User: The target is a bacterial stress protein, or possibly one domain of it, and the binder is a nanobody.

Target sequence: MVEHLVILKFKPGTTSEQLETFLESAWGLRDKIEGIVDLSAGANYTERSQGFTHGVCVRFTDKAALDHYLPHPAHVEVVENCIKPIVDDIIVIDYEF

Starting nanobody: QVQLVESGGGLVQPGGSLRLSCAASGSVSNIHRMGWYRQAPGEQRESVASMSYYGETKYADSVKGRFTISRDNAKNTVALQMNSLKPEDTAVYYCHARLLIYDSLDDYWGQGTQVTVSS

The predicted pose of the binder on its target:
Amino acid sequence: MVEHLVILKFKPGTTSEQLETFLESAWGLRDKIEGIVDLSAGANYTERSQGFTHGVCVRFTDKAALDHYLPHPAHVEVVENCIKPIVDDIIVIDYEF
Amino acid sequence: QVQLVESGGGLVQPGGSLRLSCAASGSVSNIHRMGWYRQAPGEQRESVASMSYYGETKYADSVKGRFTISRDNAKNTVALQMNSLKPEDTAVYYCHARLLIYDSLDDYWGQGTQVTVSS
Repeated sequence: MVEHLVILKFKPGTTSEQLETFLESAWGLRDKIEGIVDLSAGANYTERSQGFTHGVCVRFTDKAALDHYLPHPAHVEVVENCIKPIVDDIIVIDYEF
Repeated sequence: QVQLVESGGGLVQPGGSLRLSCAASGSVSNIHRMGWYRQAPGEQRESVASMSYYGETKYADSVKGRFTISRDNAKNTVALQMNSLKPEDTAVYYCHARLLIYDSLDDYWGQGTQVTVSS
């Protein structure tokens, strides 16, 4: 299996509505893309994140499923409409288990 | 992939001016933010100024009011006008581009150009 971990920092002035839309759209990917074993997304509730406020975790069957996910039109739509306008920084880690 | 080439560095006296330029080539449509970092000998590389594709600017406190970043999207260039230069501004200046590729931000760097402020 592959774990795809994404943590995000957003621009000053990002609204609650924009963040809710981002989270809802990220959760919606579970039903739109084959090869996802599980997905979660949420707001950070701790103070150890160096200003990163949100996380997305996507579990895939294998590396090929992750490779299919990245360019998938549904994922690209979330990135372009919900992330790109408000994002300040992203850190990504991918690992096999 | 993006390739970044800097120009415009050199030696100037305190109070002088320089203009740095950086030309980007390759996958330039994915550039989310461009800017400049600098590194003095024995120090960590620090952000100087940056501009998003949408025109949002960020400046280090030490350069506010003296440095101005600009971007020509048609030519895929970013420039840094450096006025009222101080000896403390002496460093290698690196062009930086941050690309949004799917859900990943990837950093690309130029080779650097030396700026020396000395009498």

What is the site like?

Expert: It spans helices, strands and loops, mixing hydrophobic and charged residues. Numbering is sequential along each chain, not by an antibody scheme. In the binder's CDR3, L100 rests against target V79 and K84, Y102 against L70, P71 and V76, and L105 against D89 and I90. Binder D103 hydrogen-bonds to target H4 and H75, while binder K58 and R98 form salt bridges with target D88 and D89, respectively. Every structure and effect on binding here comes from computation, not experiment.

User: What would you expect from H32->Y, E56->Q and Y102->I in the binder?

Expert: Expect much weaker binding. The mutant has no reliable pose. Binder H32 and E56 only graze the target, so losing the Y102 ring against target L70 and P71 is a plausible cause. The starting design remains the incumbent, the best so far.

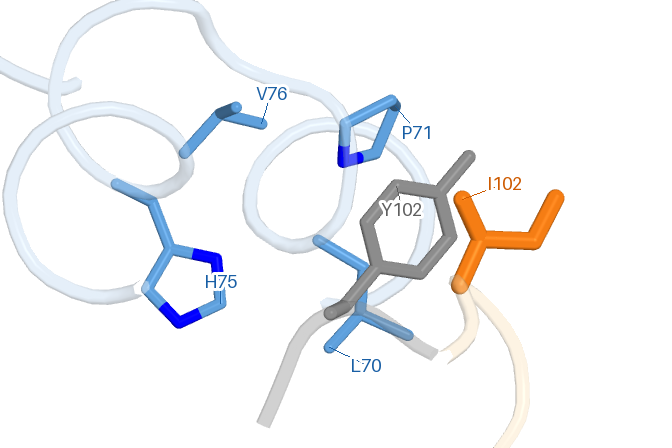
Y102->I overlaid on the earlier pose near target L70, P71, H75 and V76, with the old side chain gray, the new orange and target residues blue. These views use one predicted model apiece and draw its polar contacts as dashes; the discussion ignores those that don't recur across predictions.

User: After Y102->W and D103->Q, how well does it bind?

Expert: Probably far less well, and its placement is uncertain. Tryptophan may be too bulky, or glutamine may pair poorly with target H4 and H75.

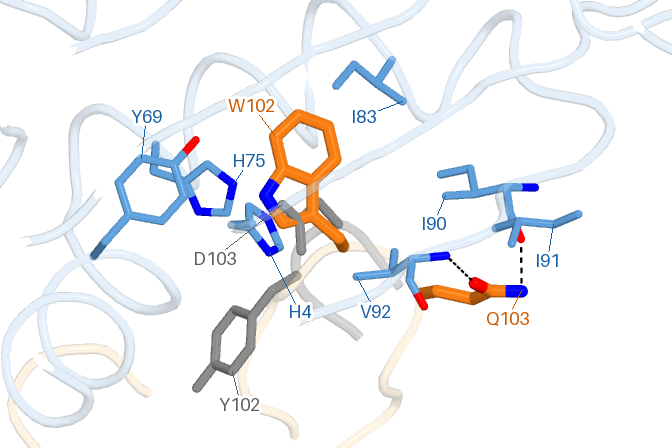
Y102->W and D103->Q near target H4, Y69, H75 and I90.

User: Would S29->G with K58->E strengthen the grip?

Expert: No, the predicted grip weakens, with no dependable pose. Binder S29 has no steady contact to lose, but glutamate at 58 would likely repel target D88, the lysine's partner.

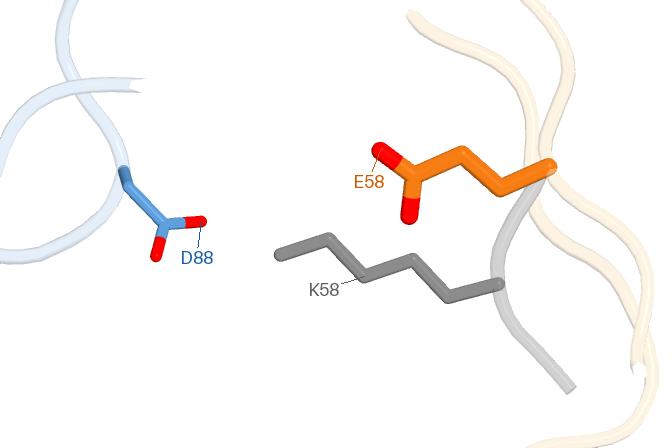
K58->E beside target D88.

User: Does binding get worse or better with L100->Y and L105->P?

Expert: Much worse, most likely, and the docking is unclear. Tyrosine may crowd target V79 and K84, while proline could distort the loop lying along target D89 and I90.

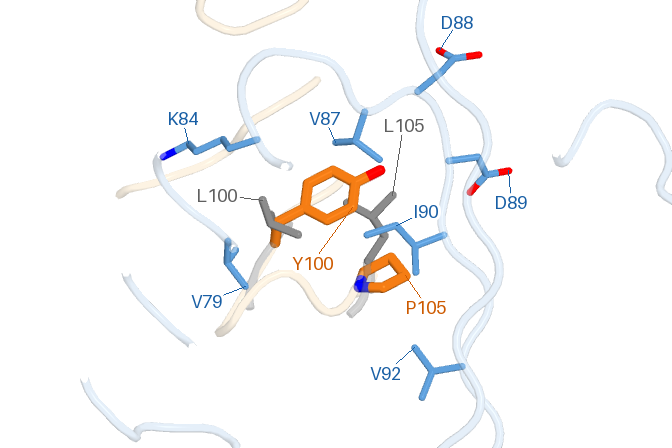
L100->Y and L105->P overlaid on the earlier pose near target V79, K84, D89 and I90.

User: Say whether E56->P with S104->I raises binding.

Expert: It doesn't; predicted binding drops sharply, leaving no trustworthy pose. The original residues merely brush target K11 and V92, so contacts explain little. Proline or a beta-branched side chain might strain the loops.

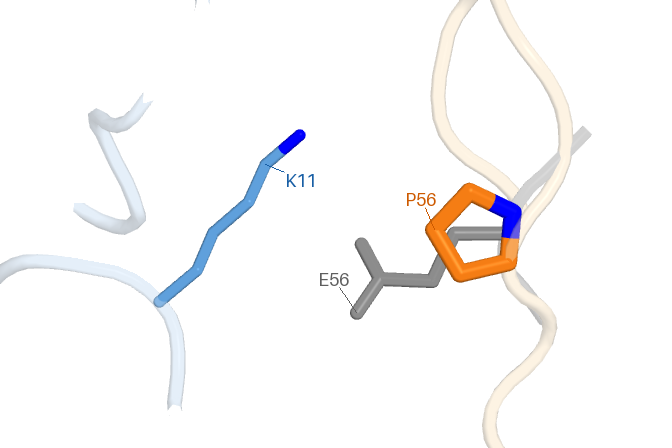
E56->P overlaid on the earlier pose beside target K11.

User: What would you expect from S29->F, K58->E and R98->A?

Expert: Expect far weaker binding, with no settled pose. The mutant gives up both positive charges that pair with target D88 and D89, which probably matters.

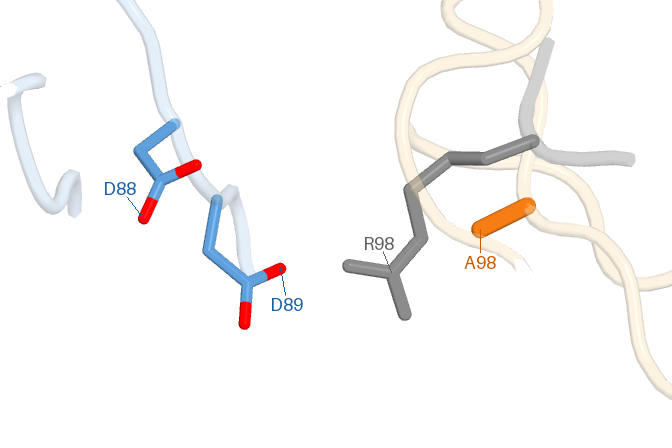
R98->A near target D88 and D89.

User: After Y54->F and Y102->H, how well does it bind?

Expert: Probably much less well, and it cannot be placed reliably. Binder Y54 only skims target K11 and K84, so suspicion falls on the smaller, more polar histidine, which may cover target L70 and P71 poorly.

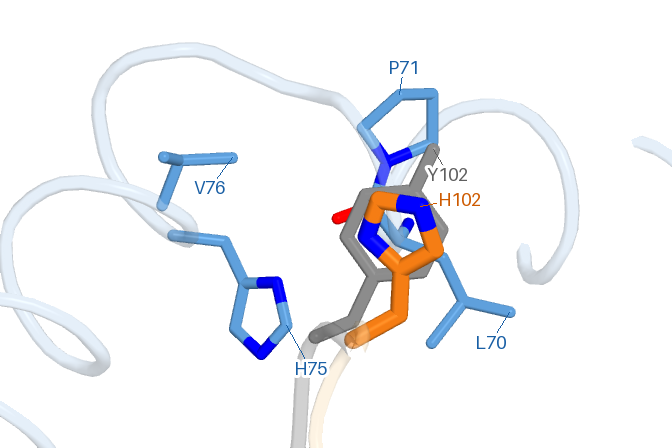
Y102->H near target L70, P71, H75 and V76.

User: Would K58->H, L100->E and L105->W strengthen the grip?

Expert: No, the modelled grip weakens greatly and the pose is doubtful. Mostly neutral histidine is a poor partner for target D88, glutamate brings charge toward hydrophobic V79, and tryptophan may not fit by I90. The starting design is still the incumbent.

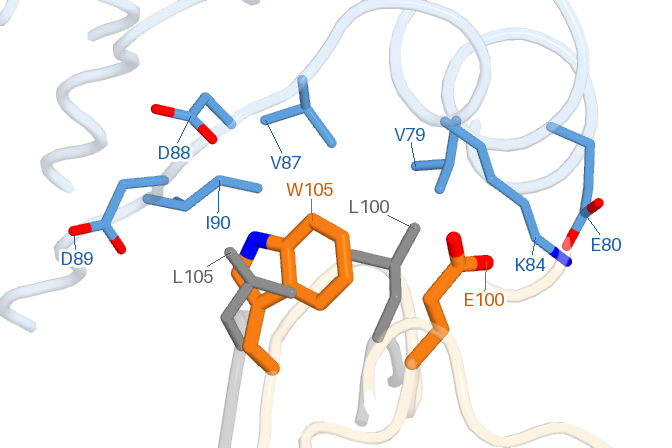
L105->W and L100->E overlaid on the earlier pose near target V79, K84, D89 and I90.

User: Is binding worse or better with H32->D and D106->E?

Expert: Better, most likely, though the contacts don't show why. Binder D32 only grazes target K84, and position 106 has no steady contact either way. Binder R98 trades its bridge to target D89 for a hydrogen bond to the D88 backbone. Binder Y102 leaves target V76, D103 loses its bond to H75, and R33 nears like-charged K11. This mutant becomes the incumbent.

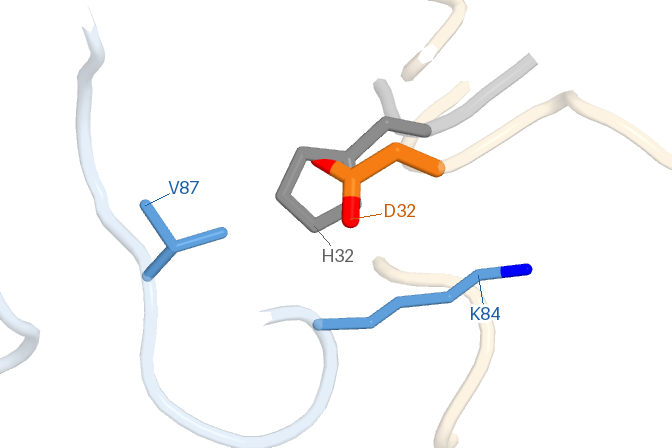
H32->D near target K84 and V87.

User: Say whether Y54->G with S104->F raises binding.

Expert: It does, by prediction. Glycine gives up the tyrosine's contact with target K84 and P85 in the incumbent, but phenylalanine settles against target V92, which serine hardly reaches. Binder R33 also no longer crowds target K11. Added hydrophobic contact and less repulsion may both help. Both mutations carry forward.

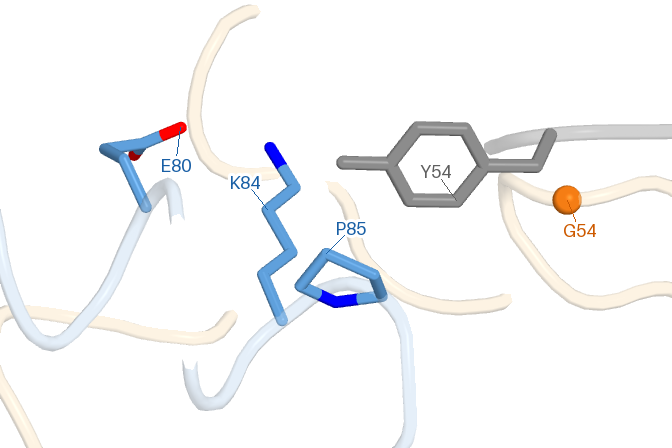
Y54->G near target E80, K84 and P85.

User: What would you expect from D32->Q and Y102->M?

Expert: Expect much weaker binding and no clear pose. Binder D32 makes little contact, while flexible methionine may be a poor substitute for a flat ring on target L70 and P71. The incumbent stays.

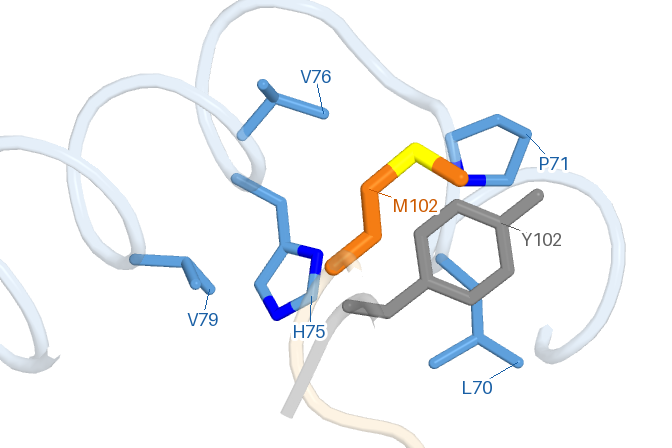
Y102->M near target L70, P71, H75, V76 and V79.

User: After D32->I, S52->Y and K58->R, how well does it bind?

Expert: Probably better than before. Isoleucine leans on target K84. Tyrosine reaches farther than serine, lying against target K11 and D88 and hydrogen-bonding to D88. Arginine keeps the D88 bridge, binder R33 adds another, and R98 regains target D89. The gain may come from this richer polar network, and the mutant is the new incumbent.

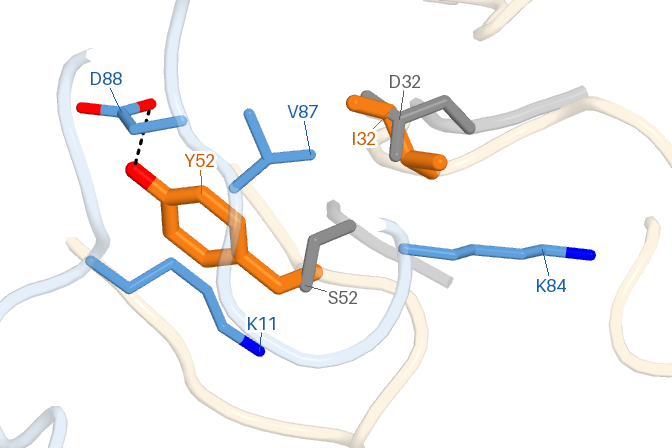
S52->Y and D32->I near target K11, K84, V87 and D88.

User: Would D103->Y and L105->I strengthen the grip?

Expert: No, it is predicted to weaken greatly. Isoleucine keeps the leucine's contacts, but tyrosine abandons target H4 and H75 for L70, which binder Y102 loses. Binder Y52 also loses its bond to target D88. A small polar residue seems to suit 103 better, and the incumbent stands.

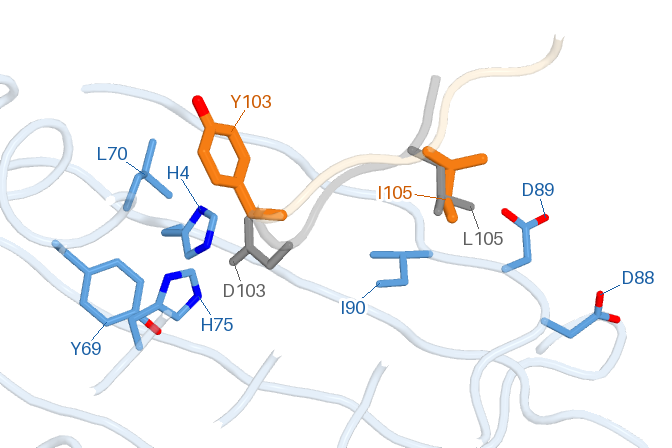
D103->Y and L105->I near target H4, L70, H75, D89 and I90.

User: Is binding worse or better with Y53->D and R58->K?

Expert: Most likely neither. Position 53 stops touching target K84 and 58 loses its bridge to target D88, so those contacts may be dispensable in this design. The incumbent keeps Y53 and R58.

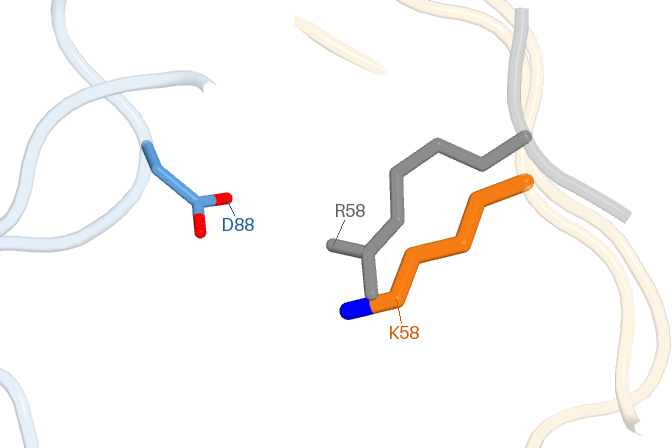
R58->K beside target D88.

User: Say whether I32->H with G54->D raises binding.

Expert: It does, in the model. The restored histidine hydrogen-bonds to the backbone of target K84 and rests on V87, while aspartate forms a salt bridge with target K11, which glycine scarcely touches. These gains apparently outweigh losing the bond from binder S29 to target K84 and the bridge from binder R33 to target D88. Both mutations join the incumbent.

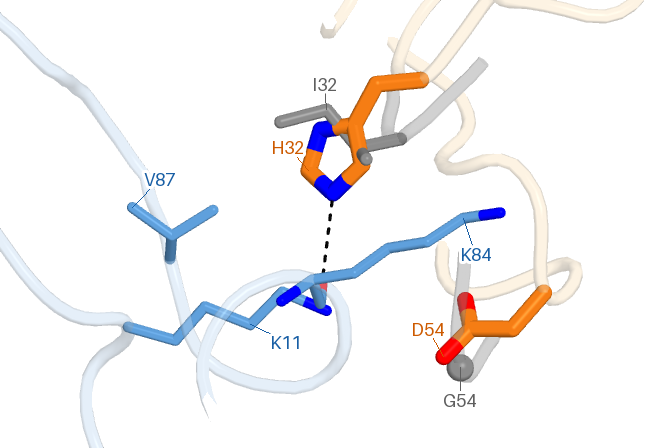
I32->H and G54->D near target K11, K84 and V87.

User: What would you expect from D54->Y and L100->W?

Expert: Expect weaker binding. Tyrosine replaces the salt bridge to target K11 with packing and bonds to target D88, while binder Y52 loses its hold on both. Tryptophan leaves target V79 for I83, V87 and I90, keeping K84, and binder H32 loses its bond to the K84 backbone. The larger side chains seem to displace useful contacts, so neither is kept.

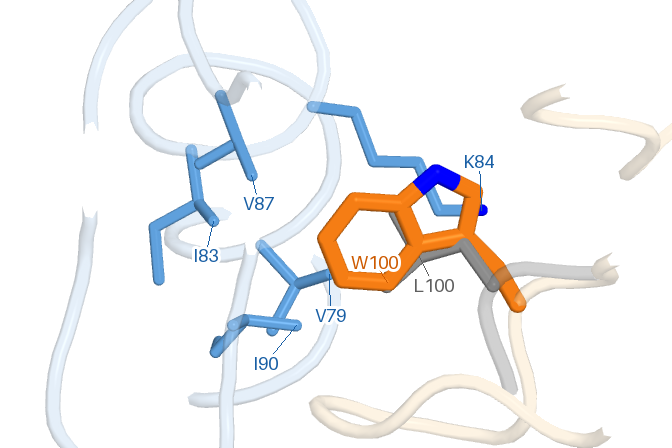
L100->W near target V79, I83, K84, V87 and I90.

User: Which design is best overall?

Expert: The incumbent, which differs from the start by S52->Y, Y54->D, K58->R, S104->F and D106->E. It is predicted to bind far better, with a confidently modelled interface.

Final nanobody: QVQLVESGGGLVQPGGSLRLSCAASGSVSNIHRMGWYRQAPGEQRESVASMYYDGETRYADSVKGRFTISRDNAKNTVALQMNSLKPEDTAVYYCHARLLIYDFLEDYWGQGTQVTVSS

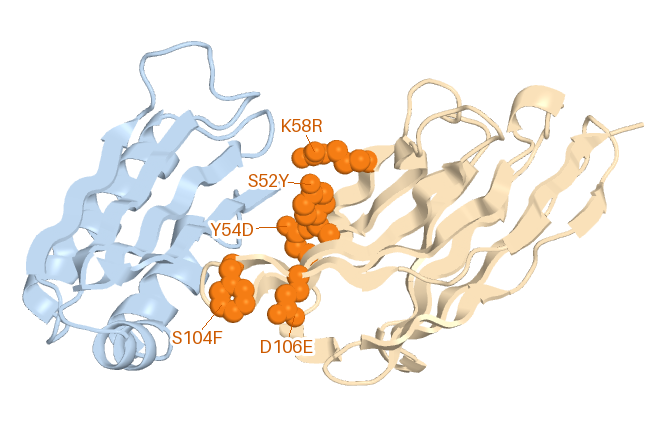
The whole final complex, target pale blue and binder pale orange, with side chains that differ from the start as orange spheres.

User: What does this target want from a binder?

Expert: Every mutant combines mutations, so single-position lessons are inferences. The predictions favor a CDR3 with leucine at 100 on target V79 and K84, tyrosine at 102 on L70 and P71, aspartate at 103 by H4 and H75, phenylalanine at 104 on V92, and leucine at 105 on D89 and I90.

Around it, they favor complementary charges: binder D54 and E56 facing target K11, and R58 and R98 facing target D88 and D89, though the bridge from 58 may be optional. Binder Y52 and H32 add hydrogen bonds to target D88 and the K84 backbone.

They disfavor glutamate at 58, proline at 56 or 105, bulky rings at 100 or 103, and replacing Y102.